The target was a BTB domain-containing protein from Gigasporaceae, possibly a single domain of it: MSTKSLPPIQPIPDLQSSSTISNNCHKSNNIPDNYALHYLRSVGHEHFNNKETATVELQLEGFPNDPFYIHREYLVIQSTYFRDLFQNLKQSDLVIIEVPSPETFSDVLEWLYTGNSDKFYDSMTEYNWHEIWENVEFLGLGIEAKTVCMAFYQEVIDV

The starting design was a minibinder of 63 residues: LRALSRAEREELYGELLREMIEEVRRVRAATGSPEAVERVIERYGPRFRELRDRIRAINRAAQ

Co-folded model of the target and the binder:
């Protein structure tokens, strides 16, 4: 916390379009580089929903007046849904999607930016855990997010 | 036909989630491999999607 300013998000070439793509042959899903994800999350709380630095406006269907301001890098590195989506929408500045639980989407999105699993866990309740799980599954998030959800279920629901 | 209540939906998801968690525990104990655990979780994805779709169909039919 001693550093007072952080630079804007610099593009990380996670989608290596060069001739080195052969490194992805051993596995069908491109597991994110932990180094790149660590860097993104180190500045994520400053960029989460920050209209000044975001490059895409994301709207949930049915909620056009409550947009999210997002950065492709945070989403494609962690979500197979967004990886596929942005592969097909490379030039779009506005994206509209439908998710299983619009009401809990913001909590999942914030976690993608920060990796703050304690805050993500604390956003879950007896009444919304299955909706959060549906969003996690729909977005194709990895074991890290699912482990937080499983911990909540085991500690709060399945007692 | 009637719609599934929130409690009934939670129970169905809980049963499937408990099944997956038990399998994750067994695979982690047997292999110690994070990649093997990930494959278990990925195998359950279609089952969660099918459950969601079935619940939605039941609820639509009850309208």
């Amino acid at each position: 916390m001693s550093t007072k300013s952080l630079p804007p998000i610099q593009p990380i070439p996670d989608l290596q379009s060069s001739s080195t793509i052969s490194n992805n042959c051993h596995k069908s899903n491109n597991i994110p580089d932990n180094y790149a994800l660590h860097y993104l999350r180190s500045v994520g709380h400053e960029h989460f929903n920050n209209k000044e630095t975001a490059t895409v406006e994301l709207q949930l269907e049915g909620f056009p007046n409550d947009p999210f301001y997002i950065h492709r890098e945070y989403l494609v590195i962690q979500s197979t849904y967004f990886r596929d989506l942005f592969q097909n929408l490379k030039q779009s500045d506005l994206v509209i999607i439908e998710v299983p639980s619009p009401e809990t989407f913001s909590d999942v999105l914030e976690w993608l930016y920060t990796g703050n699993s304690d805050k993500f866990y604390d956003s879950m309740t007896e009444y919304n855990w299955h909706e959060i799980w549906e969003n996690v599954e729909f977005l194709g998030l990895g074991i890290e997010a699912k482990t937080v959800c499983m911990a909540f279920y085991q500690e709060v629901i399945d007692v | 036909l009637r719609a599934l209540s929130r409690a009934e939906r939670e129970e169905l998801y809980g049963e499937l989630l408990r099944e997956m968690i038990e399998e994750v525990r067994r695979v982690r104990a047997a292999t110690g491999s994070p990649e093997a655990v990930e494959r278990v979780i990925e195998r359950y994805g279609p089952r969660f999607r099918e459950l969601r779709d079935r619940i939605r169909a039941i609820n639509r039919a009850a309208q």

All structures and changes in binding described here were predicted by computer, and none was measured in the lab.

## Trial 1: L17H and R52K

Let's begin with L17H and R52K, which together hurt predicted binding. In the starting design, L17 on the binder's first helix lay against target W129, W133 and Y153, while R52 on the second helix only grazed target P100 and F138. Polar histidine may have suited those aromatic rings less than leucine did, although neither mutation was tested alone. The starting design remained the template, the best design so far and the basis for the next trial.

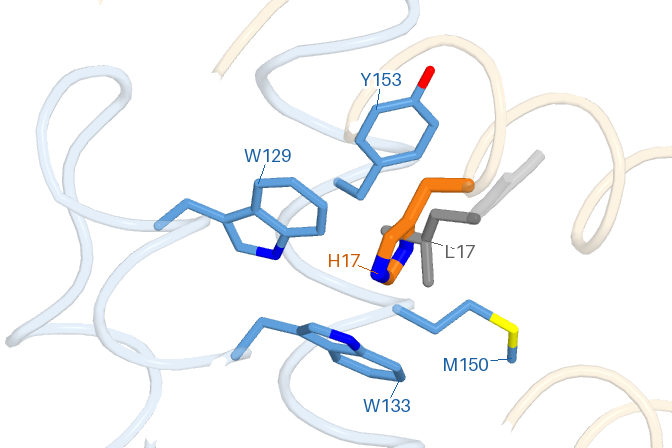
L17H beside target W129, W133, M150 and Y153, with the old side chain in gray, the new one in orange and target residues in blue. Here and below, any dashes link polar atoms that lie close in one sampled model; the text follows the consensus of the predictions, so the two can differ.

## Trial 2: R9L

For R9L, predicted affinity went down. Binder R9, on the first helix, had only brushed target H130, and the leucine variant could not be placed reliably on the target. The mutation removed a positive charge, but so faint a contact did not explain the loss. The template kept R9.

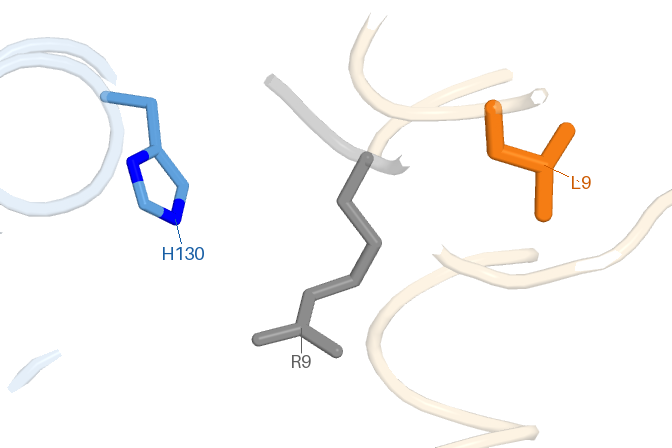
R9L laid onto the template's pose, with target H130.

## Trial 3: I21A and R25P

I21A with R25P was expected to weaken binding. On the first helix, I21 had rested on target M150, Y153 and Q154, whereas R25 scarcely reached Q154. Alanine offers much less hydrophobic surface than isoleucine, and proline interrupts a helix's backbone hydrogen bonds. Either could have been responsible, and both were discarded.

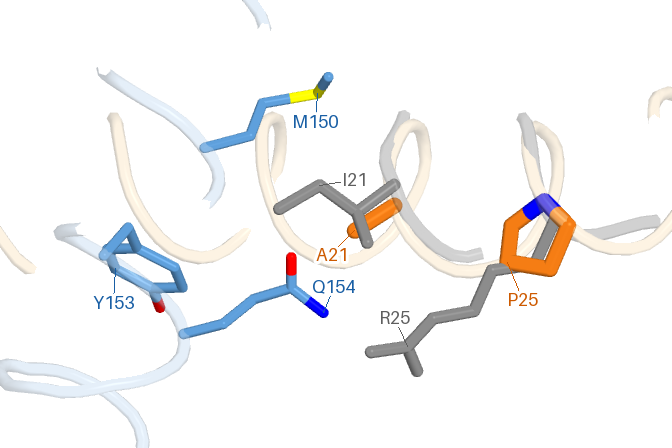
I21A and R25P laid onto the template's pose, with target M150, Y153 and Q154.

## Trial 4: R6I, G14I and F48W

After R6I, G14I and F48W, modelled binding deteriorated. Binder R6 had leaned on target Y127, the backbone of G14 had hydrogen-bonded to target Y153, and F48 on the second helix had covered target W133 and E137. Added bulk at position 14 or 48 may have kept the helices from settling closely against the target. None of the three was retained.

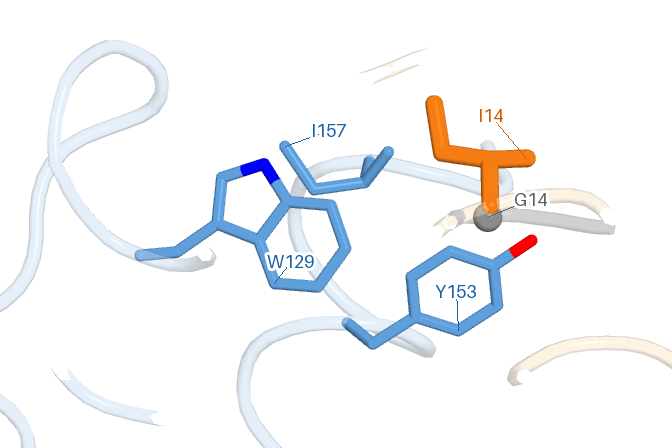
G14I with target W129, Y153 and I157.

## Trial 5: E10K, I21K and E35P

The variant with E10K, I21K and E35P was predicted to bind worse and was set aside. E10K reversed a charge against target H130, and I21K put a charge where isoleucine had met target M150, Y153 and Q154. Binder E35 had no lasting target contact, but proline could have disturbed the second helix. These possible costs could not be separated.

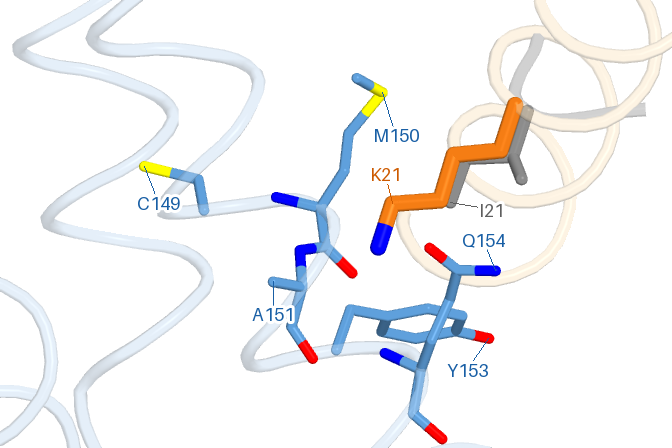
I21K laid onto the template's pose, with target residues including M150, Y153 and Q154.

## Trial 6: R6E and R18K

Consider R6E and R18K, which left predicted binding about the same. Position 6 gave up its contact with target Y127 and brought a negative charge close to target E131. Binder K18 preserved arginine's salt bridge to target D158 and also lay against Y153 and D158, while binder E10 gained packing and a hydrogen bond with target W129. Gains and losses may have cancelled, and the template stayed unchanged.

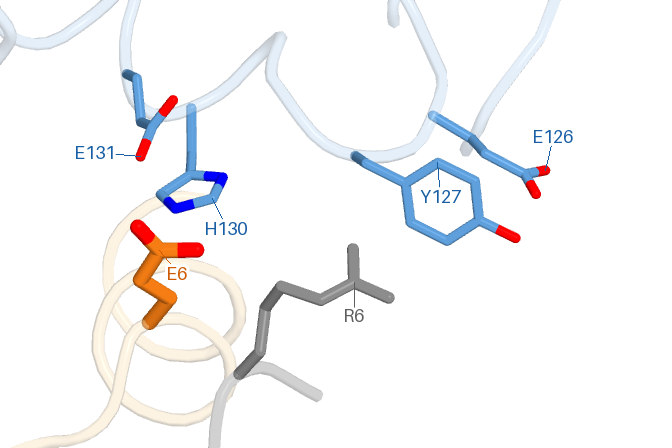
R6E with target E126, Y127, H130 and E131.

## Trial 7: I21M

With I21M alone, computed affinity fell. No dependable bound arrangement emerged to replace the contacts of isoleucine with target M150, Y153 and Q154. Methionine is also hydrophobic, but longer and more flexible, so this patch seemed to prefer the compact, branched shape of isoleucine. That reading also fitted the earlier variants containing alanine or lysine here, and I21 stayed.

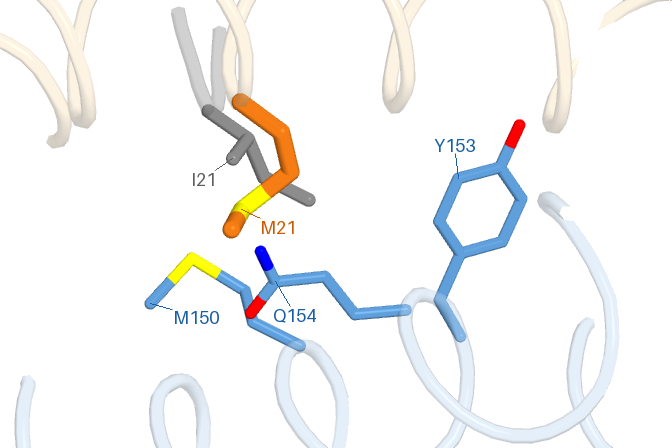
I21M with target M150, Y153 and Q154.

## Trial 8: R6N, M20Y and G45R

R6N, M20Y and G45R were together expected to weaken binding, and were not kept. Binder R6 had touched target Y127, and M20 had fitted against target W133 and M150, where a rigid tyrosine might have been too large. G45, on the second helix, had hardly reached target E137, and arginine added both bulk and positive charge there. No single cause was isolated.

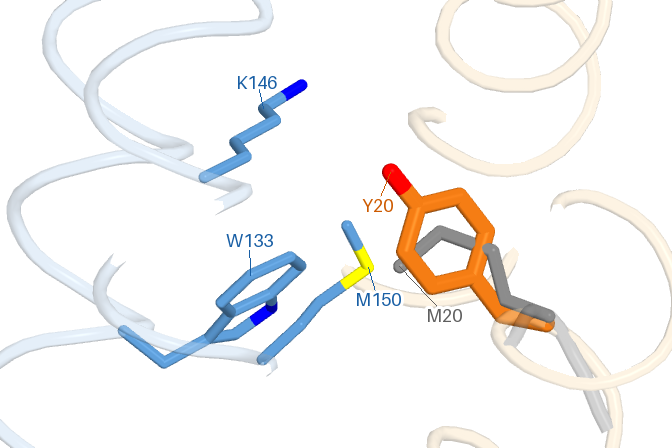
M20Y laid onto the template's pose, with target W133, K146 and M150.

## Trial 9: E35L and Y44L

Following E35L and Y44L, predicted binding declined. Neither of these second-helix residues had made a steady contact with the target, so the interface contacts offered no explanation. An effect on the binder's own fold was possible, and the template kept both original residues.

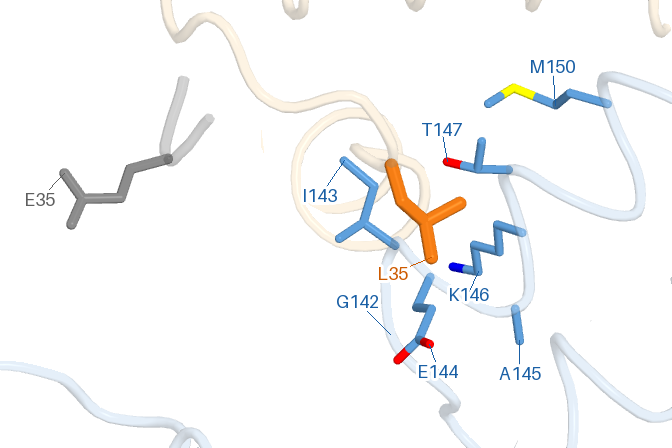
E35L laid onto the template's pose, with target G142 through T147 and M150.

## Trial 10: E10D and F48I

As for the variant with E10D and F48I, it was modelled as binding worse. Aspartate kept the charge at position 10 but shortened its reach toward target H130. Isoleucine removed the ring that had lain on target W133 and E137, perhaps losing a broad surface suited to tryptophan. The pair was dropped.

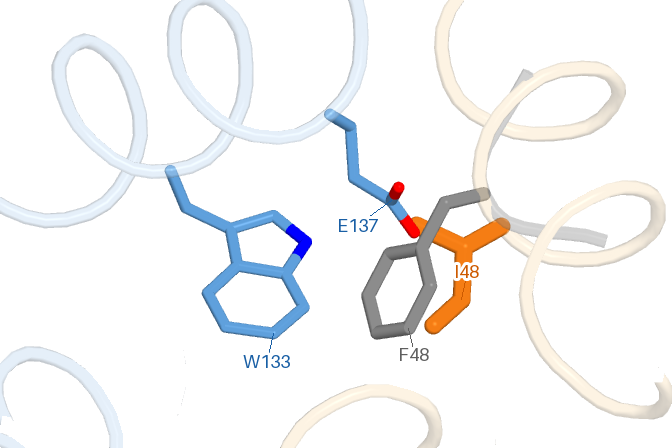
F48I laid onto the template's pose, with target W133 and E137.

## Trial 11: R6K, M20K and F48L

Let's turn to R6K, M20K and F48L, which hurt predicted binding. R6K conserved the charge beside target Y127, but M20K introduced one against hydrophobic target W133 and M150, and F48L took an aromatic neighbour away from W133. Poorer covering of that tryptophan was a plausible cause, though unproven. The template did not change.

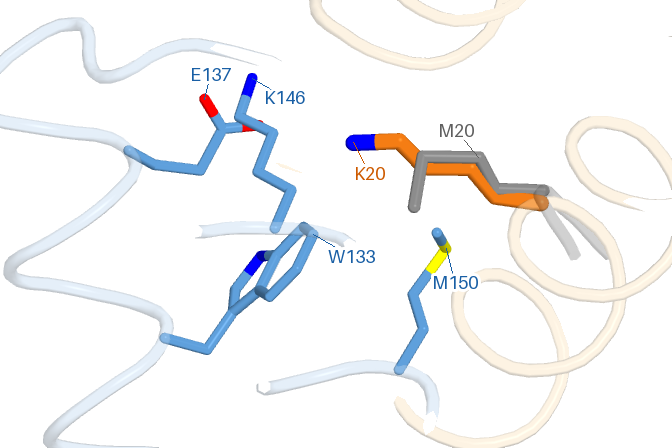
M20K laid onto the template's pose, with target W133, E137, K146 and M150.

## Trial 12: L17F

For L17F, predicted affinity went up. Phenylalanine kept leucine's contacts with target W129, W133 and Y153 and extended to target C149 and M150. Binder E10 also came to rest on target W129. The larger, flat, nonpolar ring probably filled this aromatic pocket more completely, without the polarity that histidine had brought. L17F was carried into the template.

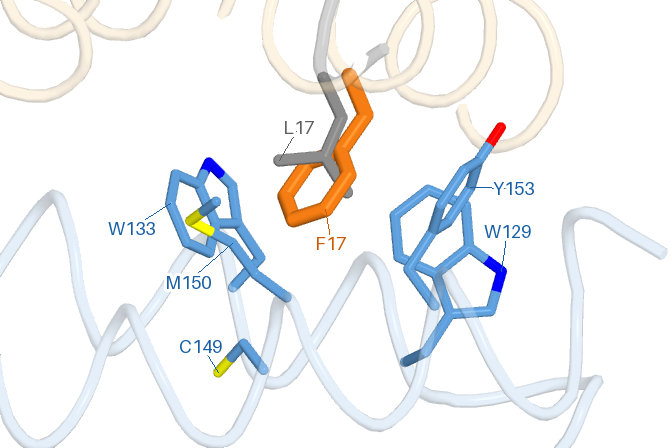
L17F with target W129, W133, C149, M150 and Y153.

## Trial 13: R6H and G14Y

R6H with G14Y was expected to weaken binding greatly. In the template, R6 lay against target Y127 and hydrogen-bonded to its backbone, which the shorter histidine might not have reached. Tyrosine may have crowded the spot where the backbone of G14 bonded to target Y153. This echoed the G14I variant, although both also altered R6. Neither mutation was kept.

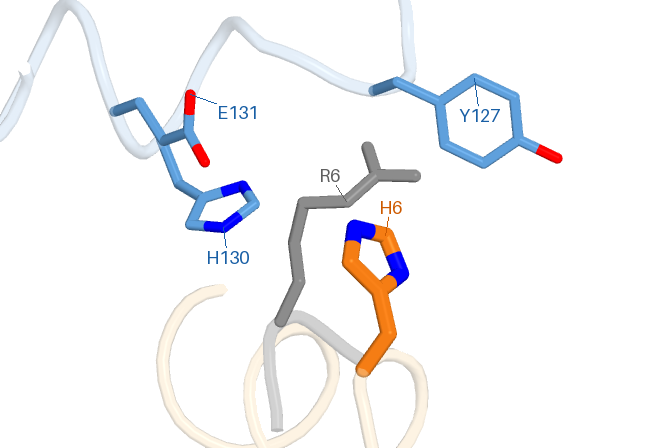
R6H with target Y127, H130 and E131.

## Trial 14: E10R and F17E

After E10R and F17E, modelled binding deteriorated sharply. E10R reversed the charge beside target W129 and H130. F17E put a carboxylate in place of the ring nestled among target W129, W133, C149, M150 and Y153. Burying a charge there would probably be costly, though its share of the loss was not isolated. The template retained E10 and F17.

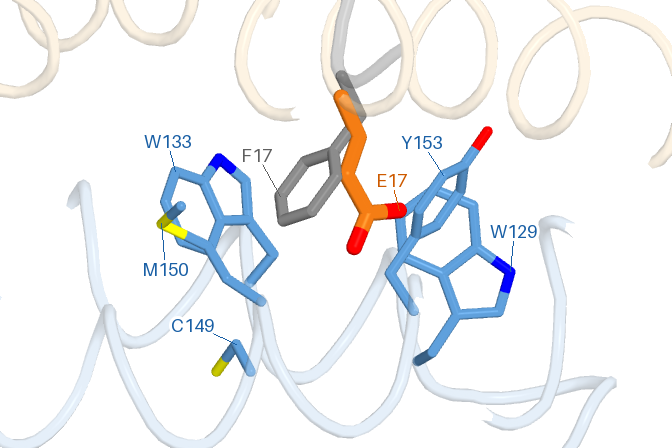
F17E laid onto the template's pose, with target W129, W133, C149, M150 and Y153.

## Trial 15: E10A

The E10A variant was predicted to bind worse. Glutamate had lain along target W129 and H130, and with alanine the binder had no well-defined position on the target. In this template, the longer side chain apparently supplied useful contact, and the mutation was not adopted.

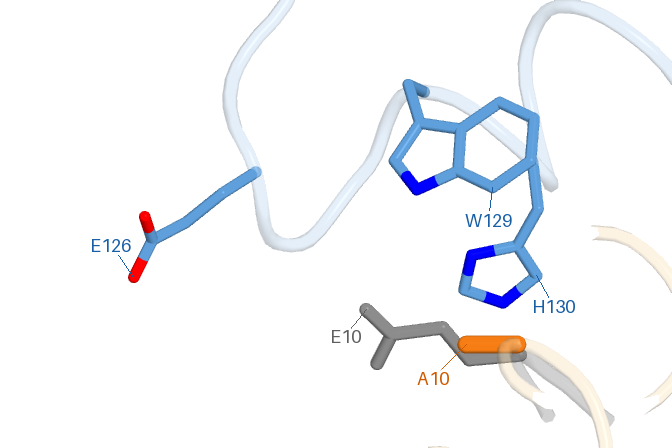
E10A with target E126, W129 and H130.

## Trial 16: E38Q

Now take E38Q, which hurt predicted binding severely. Binder E38, on the second helix, had made only glancing contact with target I143. Glutamine is nearly the same size but uncharged, and the contacts did not account for so large an effect. E38 stayed in the template.

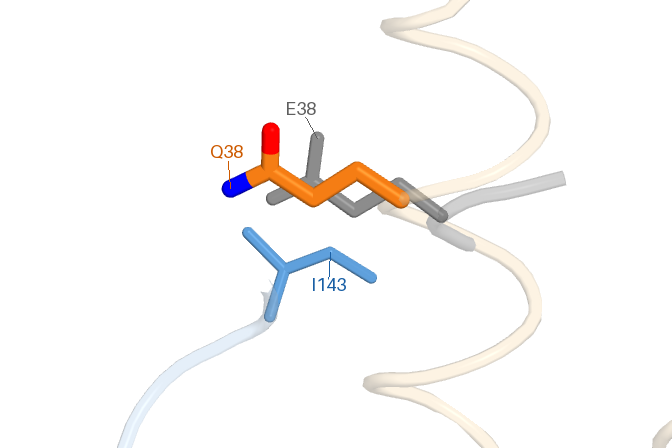
E38Q with target I143.

## Trial 17: G45D

With G45D, computed affinity rose markedly. Glycine had only skimmed target E137, whereas aspartate formed a salt bridge with target K146. This charge pair probably helped anchor the second helix, an interpretation consistent with the poorer result of the variant that included a positive arginine here. G45D joined L17F in the template.

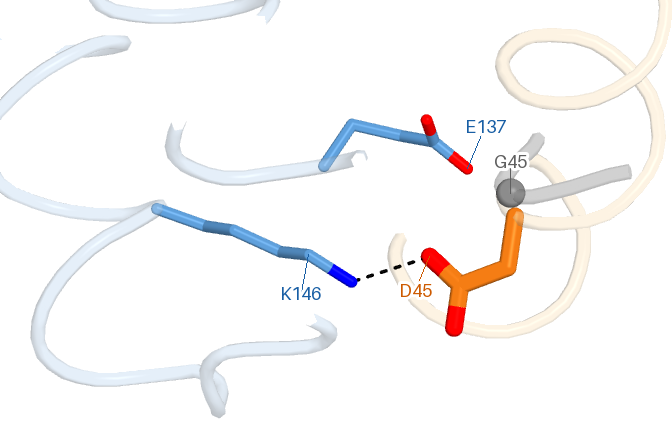
G45D with target E137 and K146.

## Trial 18: A7E and E10A

A7E with E10A was expected to improve binding greatly. Position 7, on the first helix, had no persistent target contact before or after. A10 still touched target H130 but lost glutamate's packing and hydrogen bond with target W129, and binder V24 lost its contact with target M150.

These contacts did not explain the gain. E10A alone had been unfavorable before D45 was present, so the difference could have come from A7E, from the changed template, or from both. The two mutations were carried forward.

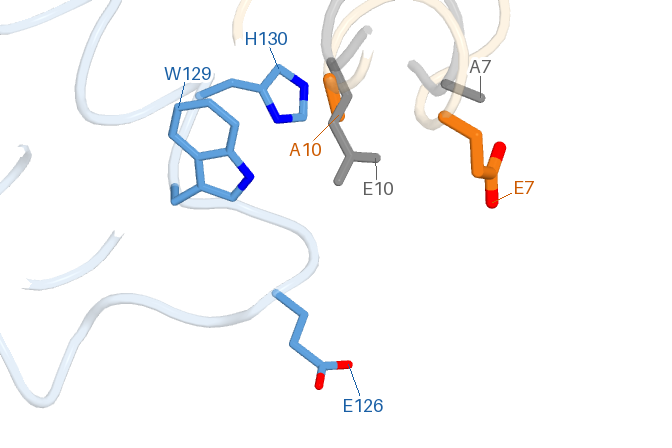
E10A and A7E with target E126, W129 and H130.

## Trial 19: E22A, I41F and R52Y

After E22A, I41F and R52Y, predicted binding improved. On the second helix, F41 kept isoleucine's contacts with target I143 and M150 and added K146. Y52 stayed against target P100 and met E134, giving up arginine's contact with target F138 and salt bridge to E137. Position 22, on the first helix, had no steady target contact in either form.

Elsewhere, binder I21 and V24 gained contact with target M150, as did binder V37 with target I143. Binder M20 left M150, and binder R49 lost its salt bridge to target E137. Broader hydrophobic packing may have outweighed the lost charge pairs, but no one mutation could be credited. All three were kept.

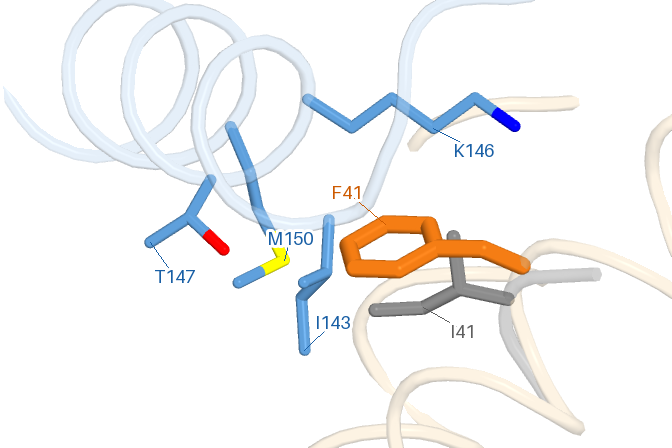
I41F with target I143, K146, T147 and M150.

## What the predictions favored

The best design overall came from trial 19 and was predicted to bind far better than the start. It carried A7E, E10A, L17F, E22A, I41F, G45D and R52Y: LRALSREERAELYGELFREMIAEVRRVRAATGSPEAVERVFERYDPRFRELYDRIRAINRAAQ

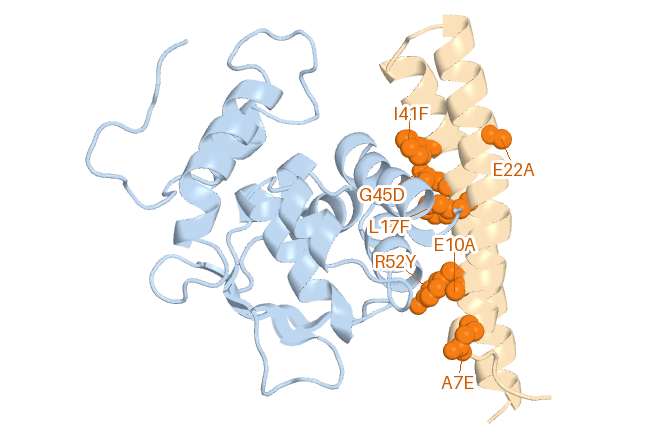
The final complex, with the target in pale blue, the binder in pale orange and side chains that differ from the start as orange spheres.

The predictions favored a hydrophobic first-helix face against target W129, W133, M150 and Y153. Single mutations supported phenylalanine over leucine at binder position 17, and isoleucine over methionine at 21. Around them, binder Y13, M20 and V24 completed the packing, with Y13 hydrogen-bonding to target E134 and the backbone of G14 to target Y153. At the edges, binder R6 and R9 paired with target E131, and binder R18 met target Y153 and D158.

On the second helix, the clearest preferences were aspartate at 45, opposite target K146, and glutamate over glutamine at 38. Aromatic residues were also favored, though only tested in combinations: F41 on target I143, K146 and M150, F48 on target W133 and E137, and Y52 on target P100 and E134. Alanine at binder position 10 was favored only alongside E7 and D45.

The predictions disfavored leucine at 9, as well as variants with polar or charged residues at 17, 20 or 21, bulky residues at 14, replacements for F48, or prolines within the helices. Most of those changes came in groups, so they marked likely hazards rather than individually established rules.